Shaping a nanobody against a cyclophilin-like domain

This site on a cyclophilin-like domain-containing protein mixes aromatic rings with charged side chains and open backbone groups. A binder must cover the nonpolar surface while compensating the polar groups for the water they lose. Here a series of nanobody variants is ranked on that problem, each made from the best design so far. All structures and effects on binding are computed rather than measured.

Target sequence: MELRLTIGDTVLTGSLVDNTTSHDFRALLPLTVTLRDYEETEKVCDLPRRLSTDDASTGLNPEVGDITYYAPWGNLAIFYRDFDYASGLVKLGHIDSGIRLFENATEEFTVTIDLVDEPTS

Starting nanobody sequence: QVQLVESGGGLVQAGGSLRLSCAASGFTSSLYGMAWFRRAPGKEREFVAAINFRDDFTFYTDSVKGRFTISRDHAKNTVSLQMNSLRPEDTAVYYCATLTIGVRHDYWGQGTRVTVSA

Predicted complex (target, then binder):
């Protein structure tokens, strides 16, 4: 399942993985959020609500491009650097290309996230 | 000067209980929450439980669900971890840390030792 991330005039593509949490995230789309940097590792934003993690084993080693949900806080986290194993992360998807735009951003920025494969669009 | 101080560790028989406490002081802004981690001998530090101070949401690693309960004292910046039905594999040094909006935790306590004997 493909995602589109729109930042101003720039469009990035990514994908969703198949798990309970990613399905719950999909239900929020289309979503416009303001991303801000956290500790030079990831861009984060709040979500309108917490996502379900009832049957998910939570924790992973984040990799560049990973789109994740950080369950302890309930926010979206998109990694532009690898990080050691972190409990509480659930992978939602991955950005295919253009992640350096996130690394290079020094200020908050707005992104619109939506699905690419609409049935009749 | 930010400080986190754990207490309540000790030696306990398997099946027993302990209650850990973490007191936070020196913060100039509101804390977002608190988390407990543990490090068993020869192992990496692992997450145990967290509480988000905005909504009192609690989150636990699978191995402690139903046995451990994290709670906060709303009148103080203190957090407790009630550990029931303890097992020898729960033996570790337990650390508290501040919960933040991301994976990097900035402030850690010095730890309190819990030993669970068979």
């Amino acid at each position: 399942m493909e995602l589109r991330l729109t930042i101003g005039d720039t469009v990035l593509t990514g994908s969703l993985v198949d798990n309970t949490t990613s399905h719950d995230f999909r239900a929020l789309l289309p979503l416009t959020v303001t991303l801000r940097d956290y500790e030079e590792t990831e861009k984060v934003c709040d979500l309108p609500r917490r996502l379900s993690t009832d049957d998910a084993s939570t924790g992973l080693n984040p990799e560049v491009g990973d789109i994740t949900y950080y369950a302890p806080w309930g926010n979206l986290a998109i990694f532009y650097r690898d990080f050691d194993y972190a409990s509480g992360l659930v992978k939602l998807g991955h950005i295919d290309s253009g992640i350096r735009l996130f690394e290079n951003a020094t200020e908050e920025f707005t992104v619109t996230i939506d699905l690419v494969d609409e049935p009749t669009s | 000067q930010v400080q986190l101080v754990e207490s309540g560790g000790g030696l306990v028989q398997a099946g027993g209980s302990l209650r850990l406490s973490c007191a936070a002081s020196g913060f100039t802004s509101s804390l977002y929450g608190m988390a407990w981690f543990r490090r068993a001998p020869g192992k990496e530090r692992e997450f145990v439980a967290a509480i988000n101070f905005r909504d009192d949401f609690t989150f636990y690693t699978d191995s402690v669900k139903g046995r451990f309960t994290i709670s906060r004292d709303h009148a103080k910046n203190t957090v407790s971890l009630q550990m029931n039905s303890l097992r020898p594999e729960d033996t570790a040094v337990y650390y508290c840390a501040t919960l933040t909006i991301g994976v990097r935790h900035d402030y850690w306590g010095q730890g309190t030792r819990v030993t669970v004997s068979a």

Residues are numbered sequentially along each chain, without an antibody numbering scheme.

Round 1 makes the substitution Phe59Trp in the binder's CDR2 loop, where phenylalanine rests against target Thr58, Ala71, Pro72 and Gly88. Predicted binding is much stronger, and the substitution is kept. Tryptophan packs against target Ala71 and Pro72, while binder Glu44 reaches target Tyr85 and binder Phe47 reaches target Tyr70 and Gly88. The benefit may come from how the framework settles.

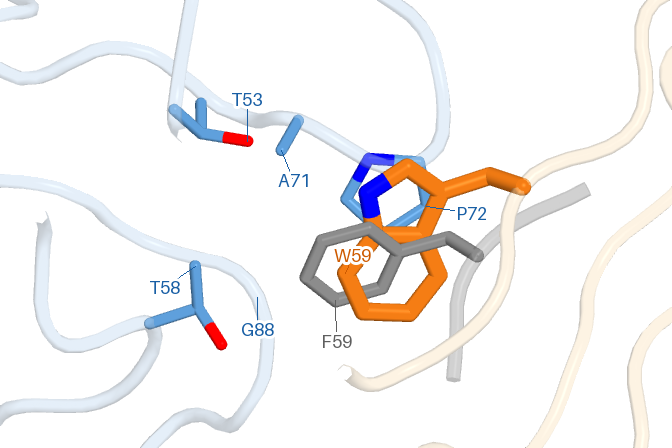
Phe59Trp, with the old side chain gray, the new one orange, and target residues including Ala71 and Pro72 blue. Only one of the repeated predictions is pictured each time, with dashes for its possible hydrogen bonds; some don't hold up in repeat predictions, and the text doesn't count them.

Round 2 introduces Leu99Asn in CDR3, replacing a leucine that lies against target Trp73. This is expected to reduce affinity greatly, so leucine stays. Asparagine still touches Trp73 and adds a hydrogen bond to it, but framework contacts with target Tyr70, Tyr85 and Ser87 are lost. In this version of the loop, the bond may not repay the cost of burying an amide.

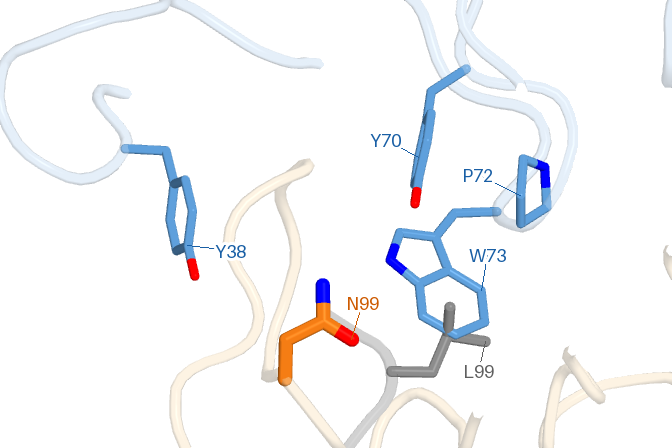
Leu99Asn beside target Tyr38, Tyr70, Pro72 and Trp73.

Round 3 pairs Ile101Arg with Val103Ile in CDR3. Ile101 touches target Tyr38, Val44 and Trp73, while Val103 sits among target Tyr70, Phe79, Phe83, Ala86 and Leu89. Predicted binding is weaker, and neither is kept. Ile103 preserves valine's contacts, whereas Arg101 loses target Tyr38 and Val44. A charge probably suits that nonpolar patch poorly, although the two effects are not separated.

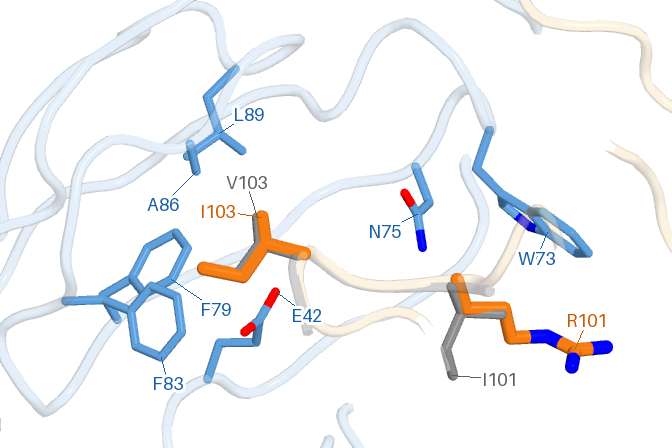
Ile101Arg and Val103Ile with target Trp73, Asn75, Phe79 and Phe83.

In round 4, Ile101Gly removes the side chain that meets target Tyr38, Val44 and Trp73. The variant is set aside, with much weaker predicted binding. Glycine retains the backbone hydrogen bond to target Asn75 but none of the packing, and with binder Leu99 in place, nothing appears to make up for it.

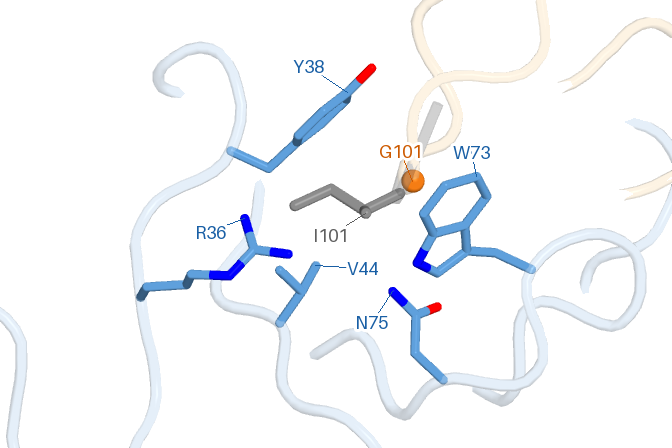
Ile101Gly near target Tyr38, Val44, Trp73 and Asn75.

Round 5 tests Ala50Lys in CDR2, where alanine only grazes target Pro72. A large reduction in affinity is expected, and alanine remains. No reliable bound arrangement emerges, so the new contacts are unknown. A long, charged side chain may simply lack room here.

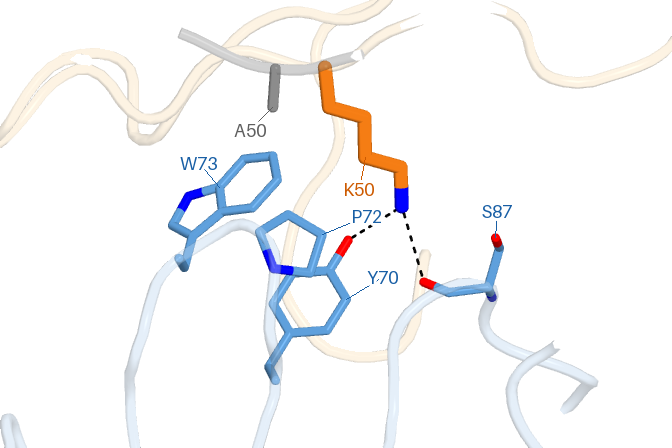
Ala50Lys with target Tyr70, Pro72, Trp73 and Ser87.

Round 6 combines Tyr32Ile in CDR1 with Trp59Phe. The tyrosine leans on target Trp73, and the tryptophan on target Ala71 and Pro72. Predicted binding is much weaker, and both substitutions are dropped. Ile32 still meets target Trp73, but Phe59 holds only target Ala71. Thinner coverage of this target loop is a plausible cause, with neither substitution isolated.

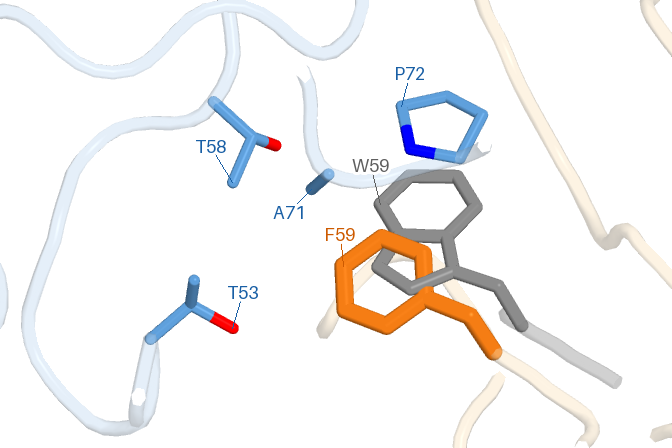
Trp59Phe beside target Thr58, Ala71 and Pro72.

Round 7 applies Leu99Asn and Ile101Gly together, replacing the leucine on target Trp73 and the isoleucine on target Tyr38, Val44 and Trp73. The pair is expected to enhance affinity and gives the best design so far. Asn99 now hydrogen bonds to target Tyr38 as well as Trp73. Binder Tyr32 gains a hydrogen bond to target Asp46, as does binder Asn52 to the backbone of target Pro72. Each substitution alone is strongly unfavorable, so their effects are coupled: removing the isoleucine may give the amide room to satisfy its polar groups.

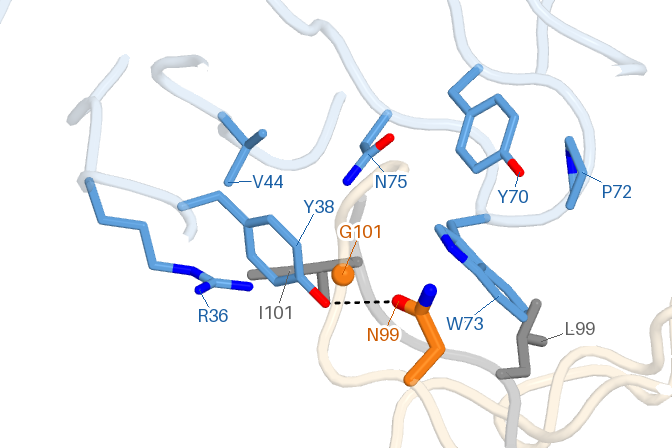
Leu99Asn and Ile101Gly with target Tyr38, Val44, Trp73 and Asn75.

Round 8 tries Ala50Glu, at an alanine in faint contact with target Pro72 and Trp73. Predicted binding is weaker, so alanine is retained. Glutamate hydrogen bonds to target Tyr70 and touches Trp73, but the binder loses hydrogen bonds to target Arg36, Tyr38 and Asp46. As with lysine, a larger, charged residue seems to disturb its neighbors.

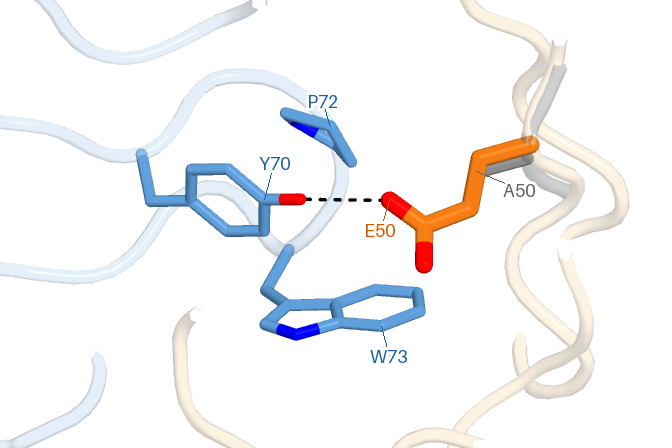
Ala50Glu near target Tyr70, Pro72 and Trp73.

Round 9 makes Tyr32Ser and Trp59Leu. The tyrosine engages target Asp46 and Trp73, while the tryptophan covers target Ala71, Pro72 and Gly88 and hydrogen bonds to Ser87. Expected affinity falls sharply, and the pair is discarded. Ser32 loses the bond to target Asp46, and Leu59 touches only target Ala56 and Pro72. Removing both aromatic side chains probably loosens the fit, as binder Val103 also loses some packing.

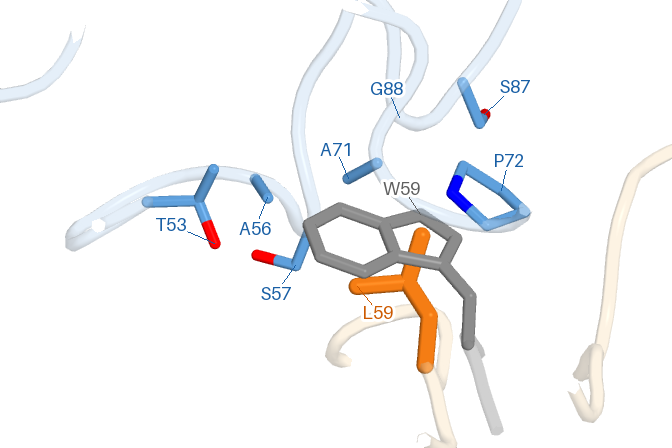
Trp59Leu with target Ala56, Ala71, Pro72 and Ser87.

In round 10, Phe57Leu replaces a CDR2 ring lying against target Arg50 and Pro72. The substitution is expected to reduce affinity and is not kept. Leucine reaches Arg50 but not Pro72, suggesting that a flat ring spans this surface better.

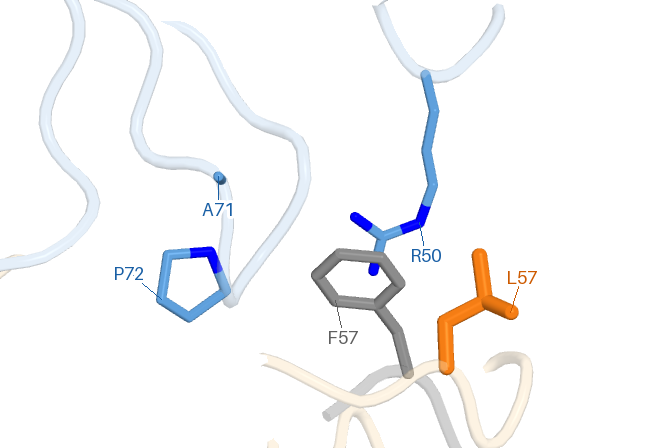
Phe57Leu beside target Arg50, Ala71 and Pro72.

Round 11 tests Trp59Phe alone, where tryptophan contacts target Ala71, Pro72, Ser87 and Gly88. Predicted binding is stronger, and phenylalanine is carried forward. It touches the same residues, with packing in place of the hydrogen bond to Ser87. These contacts do not clearly explain the reversal of round 1, but the preferred ring size appears to depend on CDR3, which has since changed.

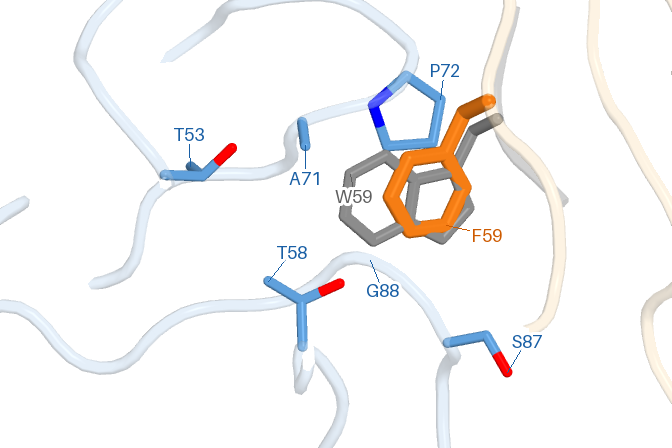
Trp59Phe with target Ala71, Pro72, Ser87 and Gly88.

Round 12 joins Asn52Ser in CDR2 with His105Tyr in CDR3. The asparagine bonds to the backbone of target Pro72 and touches Trp73, while the histidine only brushes target Tyr70 and Trp73. Together they are expected to enhance affinity, and both enter the best design so far. Ser52 makes little contact, but Tyr105 hydrogen bonds to target Tyr70 and packs against Trp73, and binder Asp106 gains a hydrogen bond to target Tyr38. Tyrosine's longer reach may help, though neither substitution is tested alone.

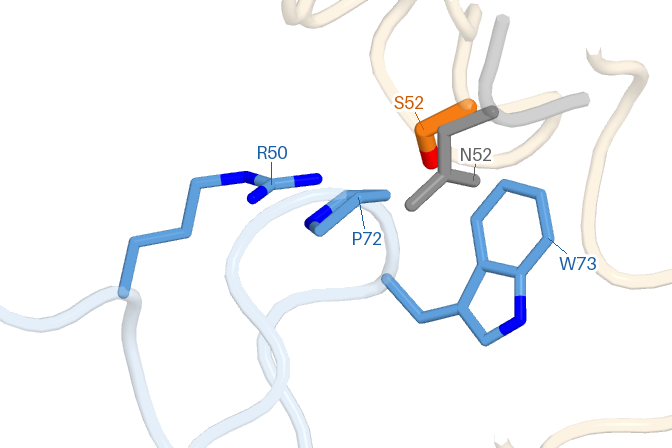
Asn52Ser near target Arg50, Pro72 and Trp73.

Round 13 introduces Tyr32Ile and Gly101Val. The tyrosine hydrogen bonds to target Asp46 and touches Trp73, and the glycine backbone bonds to target Asn75. With predicted binding weaker, neither is retained. Val101 contacts target Tyr38 and Val44 but gives up Asn75, while Ile32 loses target Asp46. The added nonpolar contact apparently fails to offset the polar losses.

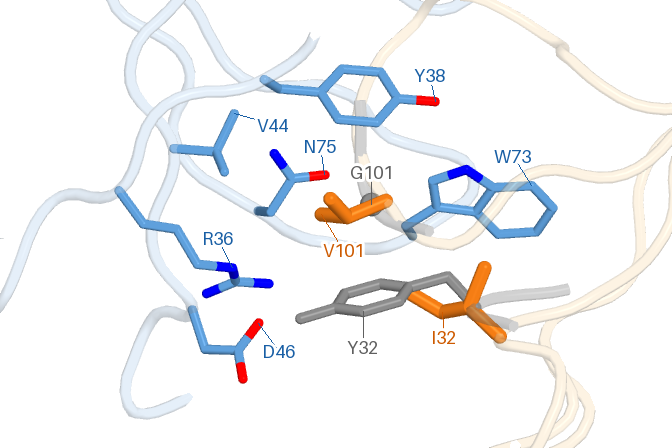
Tyr32Ile and Gly101Val with target Tyr38, Val44, Asp46 and Trp73.

Round 14 makes Arg54Leu in CDR2, where arginine sits near the like charge of target Arg50. Predicted binding is essentially unchanged, and arginine stays. Leucine removes the charge but finds no lasting contact, so any repulsion is probably mild.

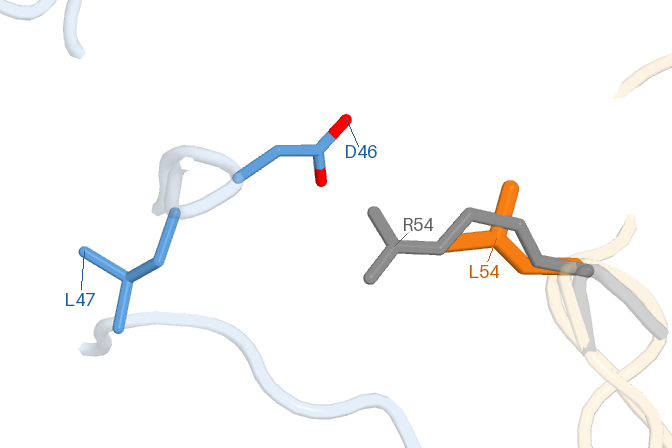
Arg54Leu with target Asp46 and Leu47.

In round 15, Asp55Glu lengthens a CDR2 side chain that forms a salt bridge with target Arg50. Expected affinity is about the same, leaving aspartate in place. Glutamate preserves the bridge, which seems to tolerate either length.

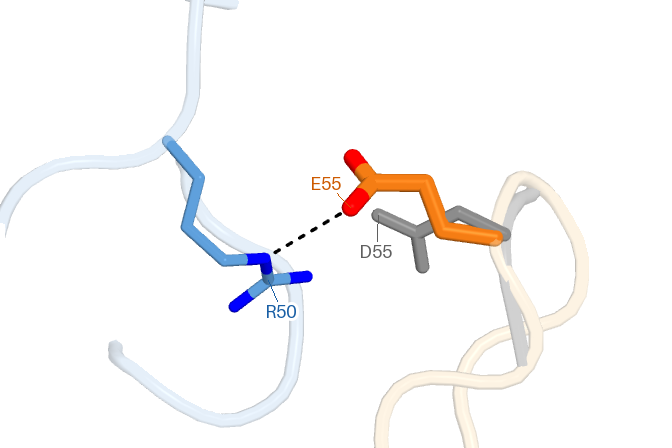
Asp55Glu beside target Arg50.

Round 16 combines Phe59Tyr with Arg104Trp in CDR3. The phenylalanine covers target Ala71, Pro72 and Gly88. The arginine lies against target Glu39 and Phe83, and hydrogen bonds to target Thr41 and, through its backbone, Tyr38. Predicted binding holds level, and the pair is not adopted. Tyr59 adds a hydrogen bond to the backbone of target Thr58, while Trp104 keeps the packing and backbone bond but loses target Thr41. Gains and losses may cancel.

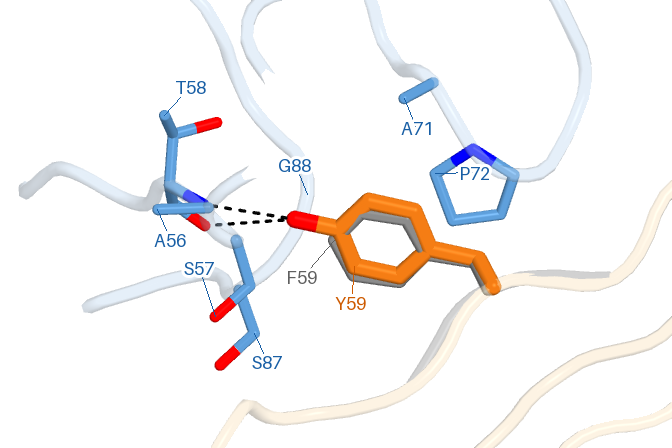
Phe59Tyr with target Ser57, Thr58, Ala71 and Pro72.

Round 17 pairs Phe57Tyr, at the ring on target Arg50, with Arg104Ile, at the arginine contacting target Tyr38, Glu39, Thr41 and Phe83. No appreciable change in affinity is expected, and neither is kept. Tyr57 still rests on target Arg50, and Ile104 retains the packing and the backbone bond to target Tyr38. These shared contacts may matter more than arginine's charge.

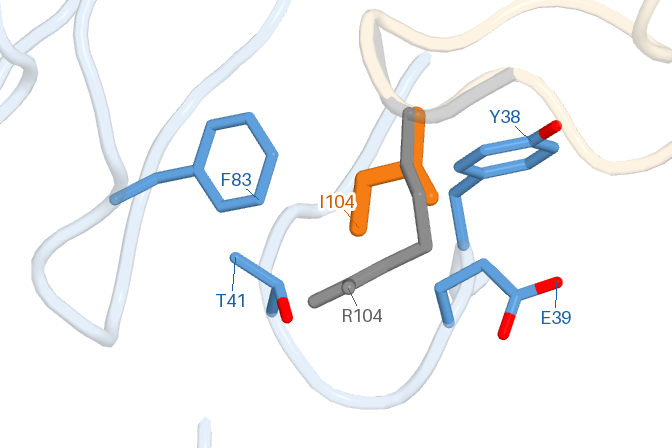
Arg104Ile with target Tyr38, Glu39, Thr41 and Phe83.

The best design overall comes from round 12 and differs from the start by Asn52Ser, Leu99Asn, Ile101Gly and His105Tyr. Its predicted binding is much stronger than that of the starting nanobody, and its interface is modelled with confidence.

Final sequence: QVQLVESGGGLVQAGGSLRLSCAASGFTSSLYGMAWFRRAPGKEREFVAAISFRDDFTFYTDSVKGRFTISRDHAKNTVSLQMNSLRPEDTAVYYCATNTGGVRYDYWGQGTRVTVSA

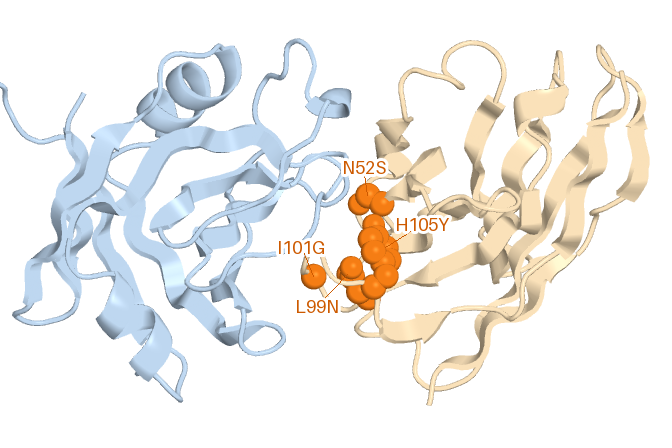
The final complex, with the target pale blue, the binder pale orange, and side chains that differ from the start as orange spheres.

The predictions favor a binder that surrounds target Trp73 with side chains able both to pack and to hydrogen bond: Tyr32, Asn99 and Tyr105, the last assessed only alongside Ser52. Binder Asn99 and Gly101 belong together, since either substitution alone is costly. The CDR3 backbone supplies further hydrogen bonds, and binder Val103 occupies the nonpolar patch formed by target Tyr70, Phe79, Phe83 and Leu89.

In CDR2, the predictions favor a small residue at binder position 50, a ring at 57 against target Arg50, and a ring at 59 over target Ala71 and Pro72, where phenylalanine outranks tryptophan once the binder carries Asn99 and Gly101. Either acidic residue serves at binder position 55, and positions 54 and 104 tolerate the replacements tried. The predictions disfavor long, charged side chains at 50, leucine at 57, and the combinations that remove binder Tyr32 or put arginine at 101.